Designing a nanobody against UbiT

The target is UbiT, a ubiquinone anaerobic biosynthesis accessory factor from Pseudidiomarina, and its sequence here may cover only one domain.

Target sequence: MVIPKVVEQLPAVTKACLRYTPDALIAASMSAAMNQILRHELRRGEFAFLQHRWVRVQVTDLDFSFYVSVAADEARPRLQVSVREQAADVTMRGEMPSLLLMISNKVDPDTLFFRRKLLIAGDTELGLQIKNLLDTIELKERLPGFLYRLSDQVAEQILTQQSLTGVN

Starting nanobody: QVQLQESGGGLVQPGGSLRLSCAASGLTGDVYSMSWYRQAPGKERELVATTDSFDGSTQYADSVKGRFTISRDNAKNTVSLQMNSLKPEDTAVYYCNLLLFEGGSLKIYWGQGTQVTVSS

Folding the sequences together gives this model.
Amino acid sequence: MVIPKVVEQLPAVTKACLRYTPDALIAASMSAAMNQILRHELRRGEFAFLQHRWVRVQVTDLDFSFYVSVAADEARPRLQVSVREQAADVTMRGEMPSLLLMISNKVDPDTLFFRRKLLIAGDTELGLQIKNLLDTIELKERLPGFLYRLSDQVAEQILTQQSLTGVN
Amino acid sequence: QVQLQESGGGLVQPGGSLRLSCAASGLTGDVYSMSWYRQAPGKERELVATTDSFDGSTQYADSVKGRFTISRDNAKNTVSLQMNSLKPEDTAVYYCNLLLFEGGSLKIYWGQGTQVTVSS
């Protein structure tokens, strides 16, 4: 069971942690996590459309952006993550709770775009490809059972706080 | 049914100008963005210019910046691309792209394409 007050404070705590963490450590940690979680899609070549393309994820309540691309190693594709400001082909923009909901199984991601909780700017074909690929990923199969249950409870609390319950 | 009708392509000499137009009809939802893409023979399709519905901001590929201008007429659901100072490298099929919020979903639509050829 997650405590509602803890979920409400997640953006503030995360922002503070990012402020005091070196950029290189943030990028390395995110890269390691994303490559592990998305390893099946990477090995199947489902991220090939990102080669030589950059996606900016702009997390507005954290005042933080990170950039994602795919390395050109054809035998073993890997996600590249940067946190230094750079040009991007597409930006996916929203607050941390909304972005967490996008990767959850709790809500249809298109509802978040309809309600302006998330925005795509730039190369919208690329943005839609990313959204549709992420929509096919089920965290239940990617996380240890207890981490999945925690993430599920956090997403459920976010839905309740945003009055999005029953949206799917 | 959503339809995208492109026009304005053709043959032009280097340094010339063309204006492409794309009219969207049959819309069943709100336009999220309208864009122009192009595909040269043997190359992948690339974004040329886009405008969004939120603040009207525009973005351009580096190769066309300063030469091409995207504009949109919301009343007619039409997007135009003014192409000035055309180069042989701009030769491609140009596609209109529409991202539409329809029936609770984001849907993408493509035009049939219009050929632009820049040659002496």

Structures and binding effects alike are computed, not measured, and may be mistaken. Numbering runs sequentially along each chain, without an antibody scheme.

The nanobody starts out touching the target with its framework and its binding loops, the CDRs. Framework residues Tyr37, Arg45, Leu47 and Trp110 gather around target Asp123 and Glu125. In CDR1, Ser33 hydrogen-bonds to target Thr124. In CDR2, Thr50 rests on target Gly122, and Phe54 on target Arg116 and Leu119. CDR3 lies against helical target residues, including Phe113, Phe114 and Leu128.

Each candidate edits the nanobody and is compared with the baseline, the best design so far.

Problem: What does Phe54→Tyr do in CDR2?

Solution: The edit is predicted to be advantageous and enters the baseline. The ring stays against target Arg116 but leaves Leu119. Binder Tyr32 now leans on that arginine and binder Asp52 forms a salt bridge with it, while binder Leu99 leaves target Thr124. A more polar ring may favor this arrangement around the arginine.

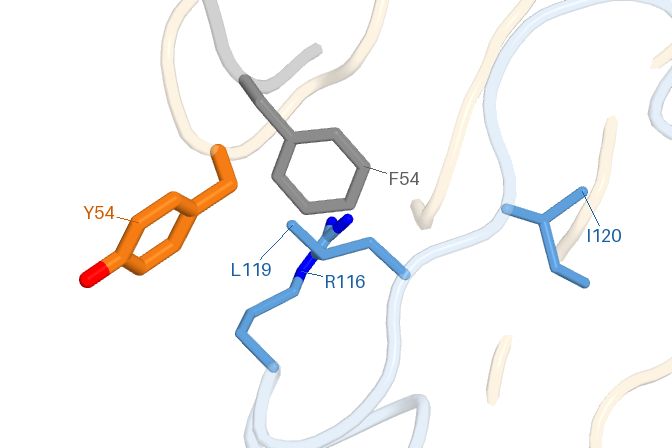
Phe54→Tyr beside target Arg116, Leu119 and Ile120, with the old side chain gray, the new one orange and target residues blue. These views use one predicted model apiece and draw its polar contacts as dashes; the text counts only contacts that most of the models share.

Problem: How does Ser53→Arg + Ser105→Val fare, with edits in CDR2 and CDR3?

Solution: This candidate is expected to be a weaker binder. Ser53 hydrogen-bonds to target Arg116, whereas Arg53 finds no lasting partner, and binder Tyr32 and Asp52 lose that arginine too. Val105, like serine, only grazes target Asp110. Repulsion between arginines is plausible, though the edits are not separated.

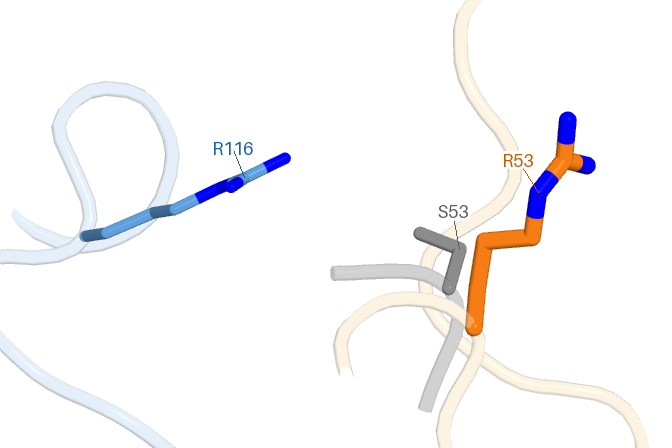
Ser53→Arg beside target Arg116.

Problem: What follows from Ser53→Lys alone?

Solution: It is predicted to be damaging. Lysine gives up the hydrogen bond to target Arg116 and gains nothing steady. Other contacts fade, including binder Tyr32 on target Phe113. A long, positive side chain seems poorly suited beside the target's positive charge.

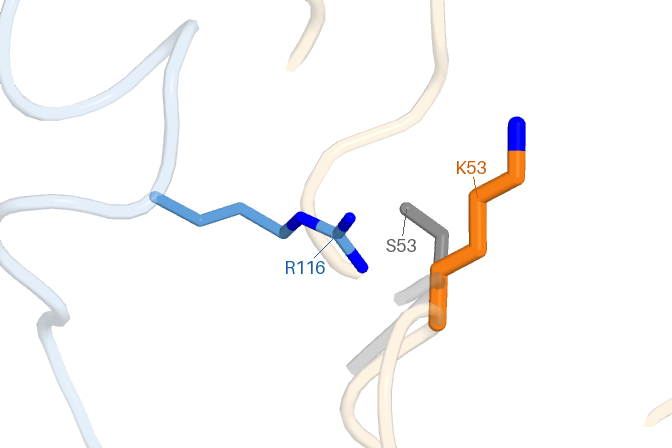
Ser53→Lys beside target Arg116.

Problem: What is the effect of Leu106→Pro in CDR3?

Solution: The edit is predicted to be tolerated, and the baseline stays. Proline keeps leucine's packing against target Asp110, Phe113 and Leu128 but, having no amide hydrogen, loses the backbone hydrogen bond to Asp110. Packing probably matters more here than that bond.

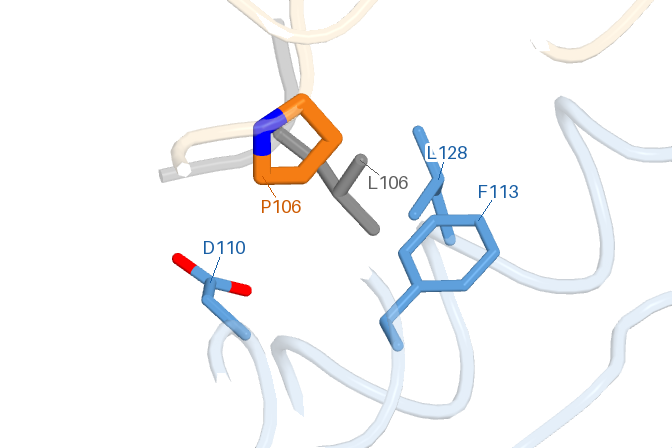
Leu106→Pro among target Asp110, Phe113 and Leu128.

Problem: Where does Ser105→Arg + Ile108→Leu, both in CDR3, lead?

Solution: The pair is expected to enhance affinity, and both edits are carried forward. Where serine hardly reaches target Asp110, arginine forms salt bridges with target Asp108 and Asp110. Binder Leu108 keeps isoleucine's contact with target Glu125 but not with Leu128, and binder Leu106 lets go of target Asp110. Charge pairing is an attractive explanation, but either edit could be responsible.

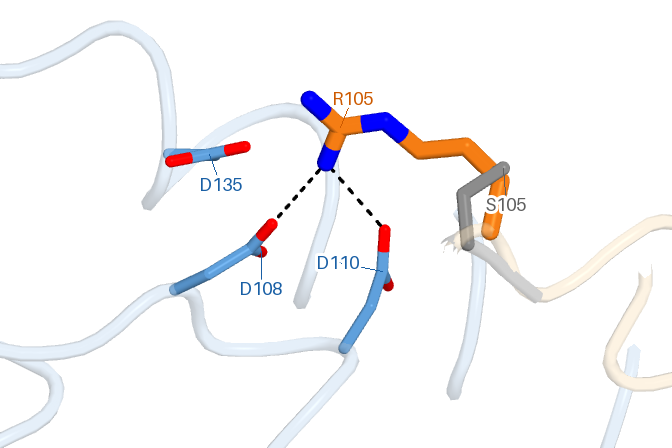
Ser105→Arg near target Asp108, Asp110 and Asp135.

Problem: What happens with Ser33→Ala in CDR1 + Arg105→Ser?

Solution: Predicted affinity is about unchanged, so neither edit is kept. In this baseline Ser33 only brushes target Thr124, as does alanine. Ser105 replaces the salt bridges with simple packing on target Asp110, and binder Leu106 regains its backbone bond there. That bond may offset the lost charge pairing.

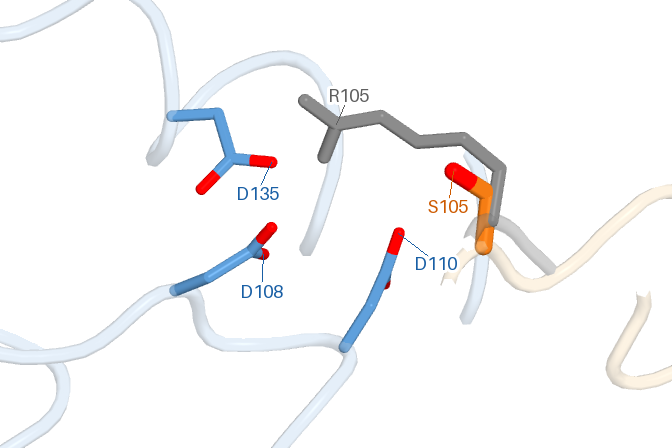
Arg105→Ser near target Asp108, Asp110 and Asp135.

Problem: How does the design respond to Tyr32→Ser in CDR1 + Ser53→Asp?

Solution: These edits are expected to reduce affinity. Tyr32 lies against target Phe113 and Arg116, bonds to Arg116 through its own backbone, and hydrogen-bonds to the backbone of target Ile120. Serine holds none of these. Asp53 makes a salt bridge with target Arg116, but binder Asp52 loses its own. Removing the tyrosine is the likelier cost, although it is not isolated.

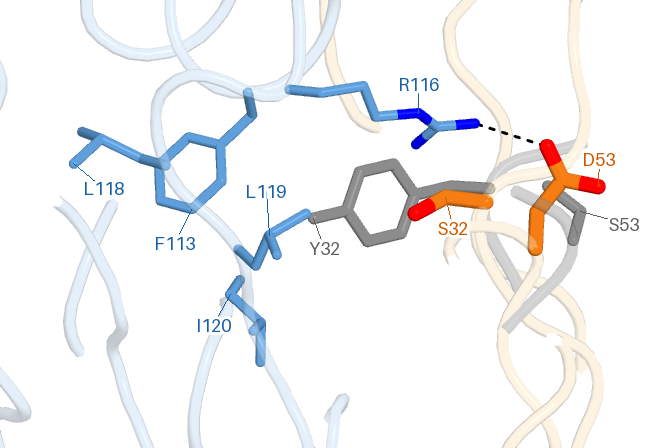
Tyr32→Ser + Ser53→Asp near target Phe113, Arg116, Leu119 and Ile120.

Problem: What about Tyr32→Phe + Arg105→Asn?

Solution: A weaker binder is expected. Phenylalanine preserves the packing on target Phe113 and Arg116 but loses the hydrogen bonds, including the one to the Ile120 backbone, for which it lacks a hydroxyl. Asn105 barely reaches the target aspartates that arginine pairs with. Either loss could matter.

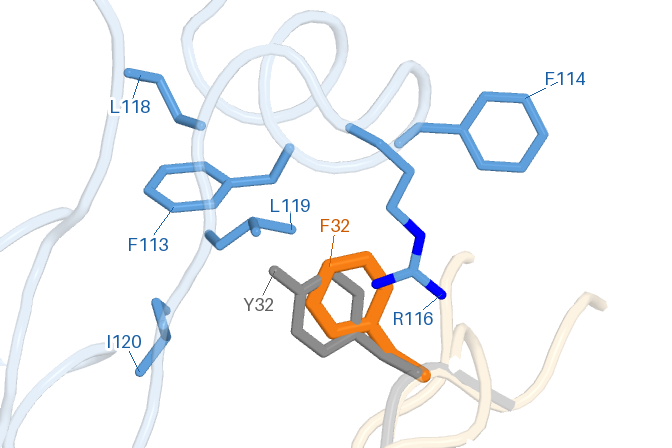
Tyr32→Phe near target Phe113, Arg116 and Ile120.

Problem: What does Arg105→Lys change?

Solution: The swap is predicted to be tolerated, without displacing the baseline. Lysine keeps the salt bridges to target Asp108 and Asp110, and binder Leu106 recovers its backbone bond. Either positive side chain appears to suit this acidic patch.

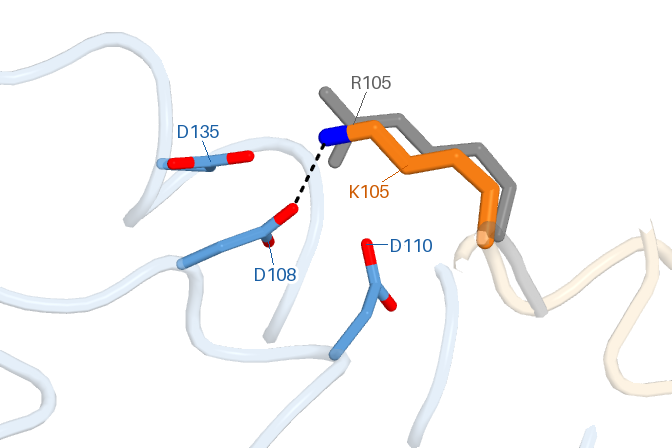
Arg105→Lys near target Asp108, Asp110 and Asp135.

Problem: How does Arg105→Asn fare by itself?

Solution: It is predicted to be neutral, and arginine stays. The salt bridges disappear, as does the bond from binder Ser53 to target Arg116, while binder Leu106 regains its bond and packing at target Asp110. The salt bridges thus seem dispensable in this baseline. The result also points to Tyr32→Phe, and probably its missing hydroxyl, as the cost in the earlier pair.

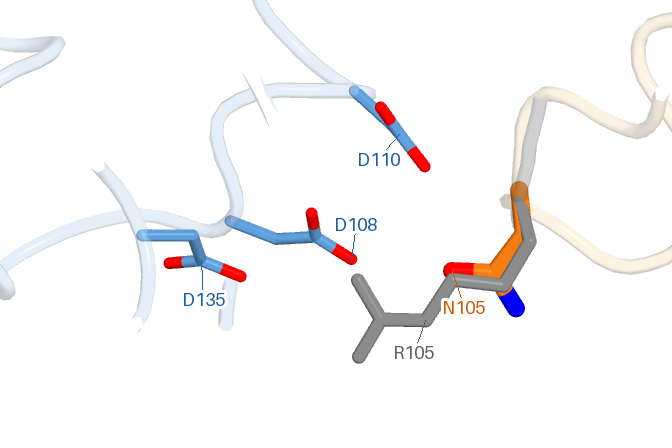
Arg105→Asn near target Asp108, Asp110 and Asp135.

Problem: What comes of Phe101→Met + Arg105→Ser in CDR3?

Solution: The combination is predicted to be tolerated but is not adopted. Methionine touches target Asp110 and Phe114 just as phenylalanine does, so a flexible hydrophobic chain seems adequate in this setting. Serine drops the salt bridges, and binder Leu106 again settles on target Asp110, though it leaves Leu128.

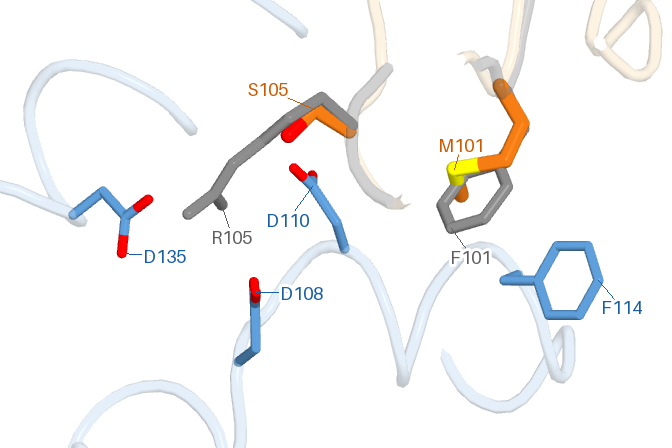
Phe101→Met + Arg105→Ser near target Asp108, Asp110 and Phe114.

Problem: What is the result of Asp52→Leu + Tyr54→Phe in CDR2?

Solution: This candidate is expected to be a stronger binder and becomes the baseline. Leu52 trades the salt bridge with target Arg116 for packing on Leu119, in a target strand. Phe54 covers both residues, where tyrosine touches only the arginine. Binder Tyr32 and Ser53 release target Arg116, and binder Leu106 regains target Asp110. A hydrophobic cover over Leu119 may be worth more than the polar network, though neither edit earns the credit alone. The better ring at binder position 54 may depend on its neighbor at 52.

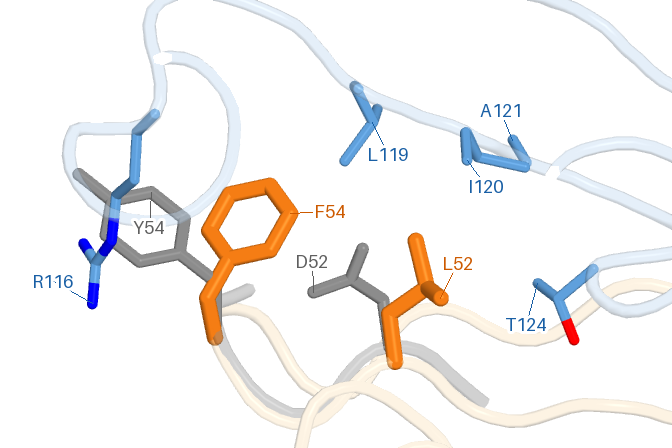
Asp52→Leu + Tyr54→Phe near target Arg116, Leu119 and Ile120.

Problem: What does Phe101→Met + Arg105→Ser do on this baseline?

Solution: Here the pair is predicted to be damaging. Phe101 now sits against target Phe113 and Phe114, and methionine touches both as well. Arg105 pairs with target Asp108, a salt bridge serine cannot make. The same edits are neutral on the previous baseline, so their effect depends on the rest of the design.

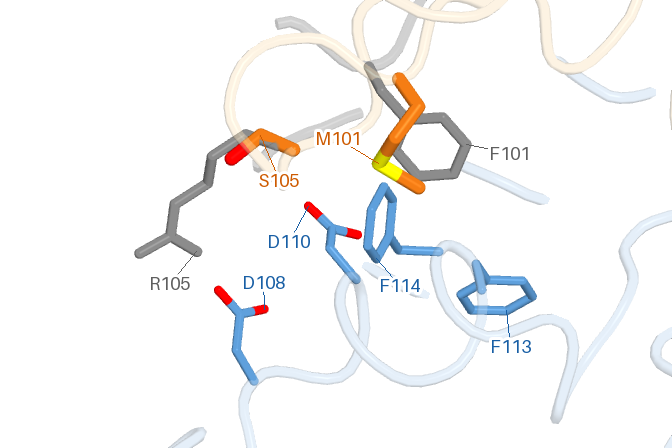
Phe101→Met + Arg105→Ser near target Asp108, Asp110, Phe113 and Phe114.

Problem: How does Leu52→Phe + Leu108→Ile turn out?

Solution: Affinity is expected to fall. Phe52 leaves target Leu119 for Ala121, Gly122 and Thr124, and binder Gln59 loses target Gly122. Ile108 keeps target Glu125 and adds Leu128. The larger ring may fit the strand less well than leucine, but the return to isoleucine could also contribute.

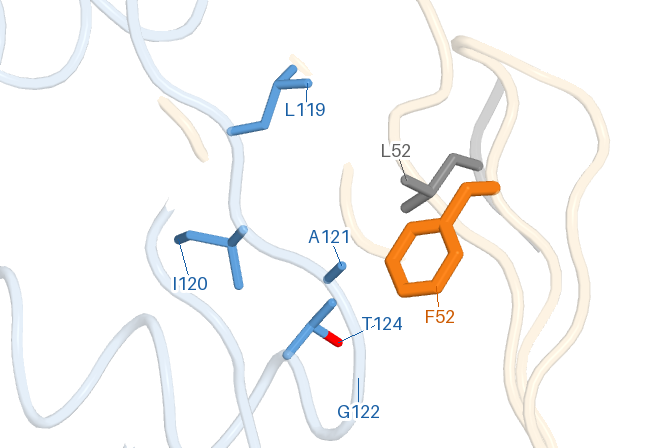
Leu52→Phe near target Leu119, Ala121, Gly122 and Thr124.

Problem: What should we expect from Leu99→Tyr + Arg105→His in CDR3?

Solution: The pair is predicted to be severely damaging. Leu99 only skims target Thr124 and Leu128, whereas tyrosine presses on both and on Glu125, hydrogen-bonding to the backbone of Thr124 and Glu125. His105 makes a hydrogen bond to target Asp108 in place of the salt bridge. Meanwhile, binder Leu106 loses target Lys131, and binder Leu108 loses target Glu125. Despite its new contacts, the bulky tyrosine may crowd CDR3 away from the helix, though histidine's share is unknown.

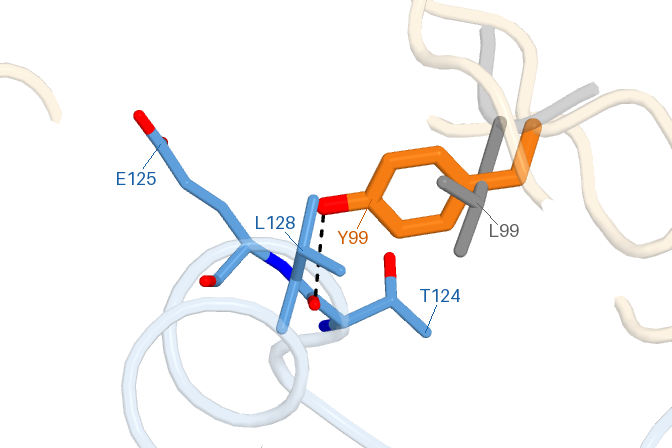
Leu99→Tyr against target Thr124, Glu125 and Leu128.

Problem: What does Phe101→Met do alone?

Solution: It is expected to reduce affinity, even with Arg105 in place. Both side chains touch target Phe113 and Phe114, so the contacts do not readily explain the loss. A ring may fit that aromatic pair better, which would also allow for methionine being tolerated when this position faces target Asp110 and Phe114.

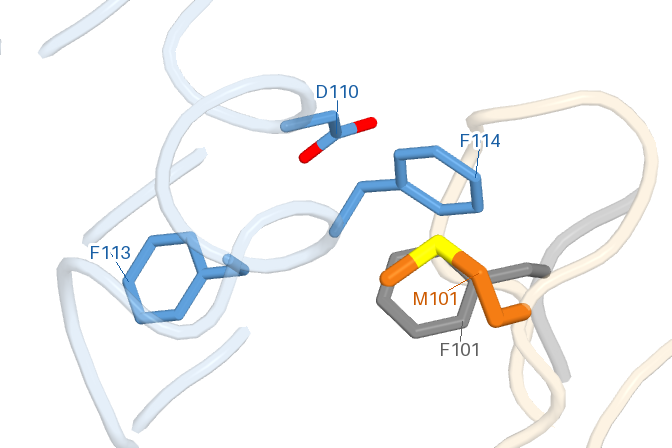
Phe101→Met near target Asp110, Phe113 and Phe114.

The best design overall carries Asp52→Leu + Ser105→Arg + Ile108→Leu, with position 54 back at phenylalanine. It is predicted to be a much stronger binder than the start, with a confidently modelled interface.

Final nanobody: QVQLQESGGGLVQPGGSLRLSCAASGLTGDVYSMSWYRQAPGKERELVATTLSFDGSTQYADSVKGRFTISRDNAKNTVSLQMNSLKPEDTAVYYCNLLLFEGGRLKLYWGQGTQVTVSS

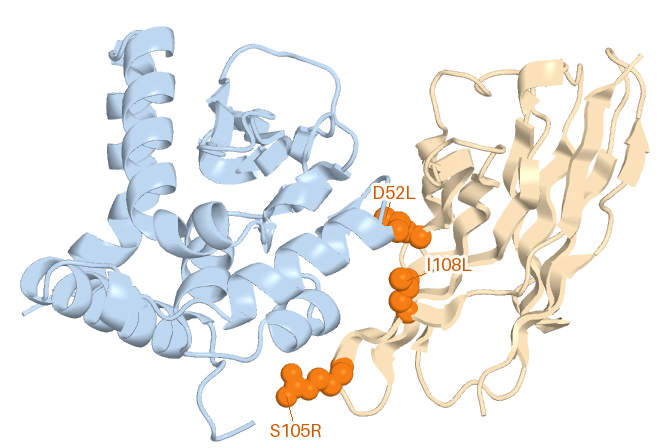
The whole final complex, with the target pale blue, the binder pale orange and the side chains that differ from the start as orange spheres.

For this target, the predictions favor hydrophobic cover around a few polar anchors. Binder Leu52 and Phe54 together cover target Leu119, and Tyr32 offers a hydroxyl to the target's Ile120 backbone. Binder position 101 favors an aromatic ring when it faces target Phe113 and Phe114, while 106 appears to need nonpolar packing against target Phe113 and Leu128. Binder Leu108 rests on target Glu125. Arginine at binder position 105 complements target Asp108, although uncharged residues are tolerated there on an earlier baseline. Binder Tyr37, Leu47, Thr50, Gln59 and Trp110, never edited, hold the target stretch from Gly122 to Glu125.

The predictions argue against a positive charge at binder position 53 and against stripping Tyr32 of its ring or hydroxyl. More tentatively, since those edits come in pairs, they disfavor bulky aromatics at binder positions 52 and 99.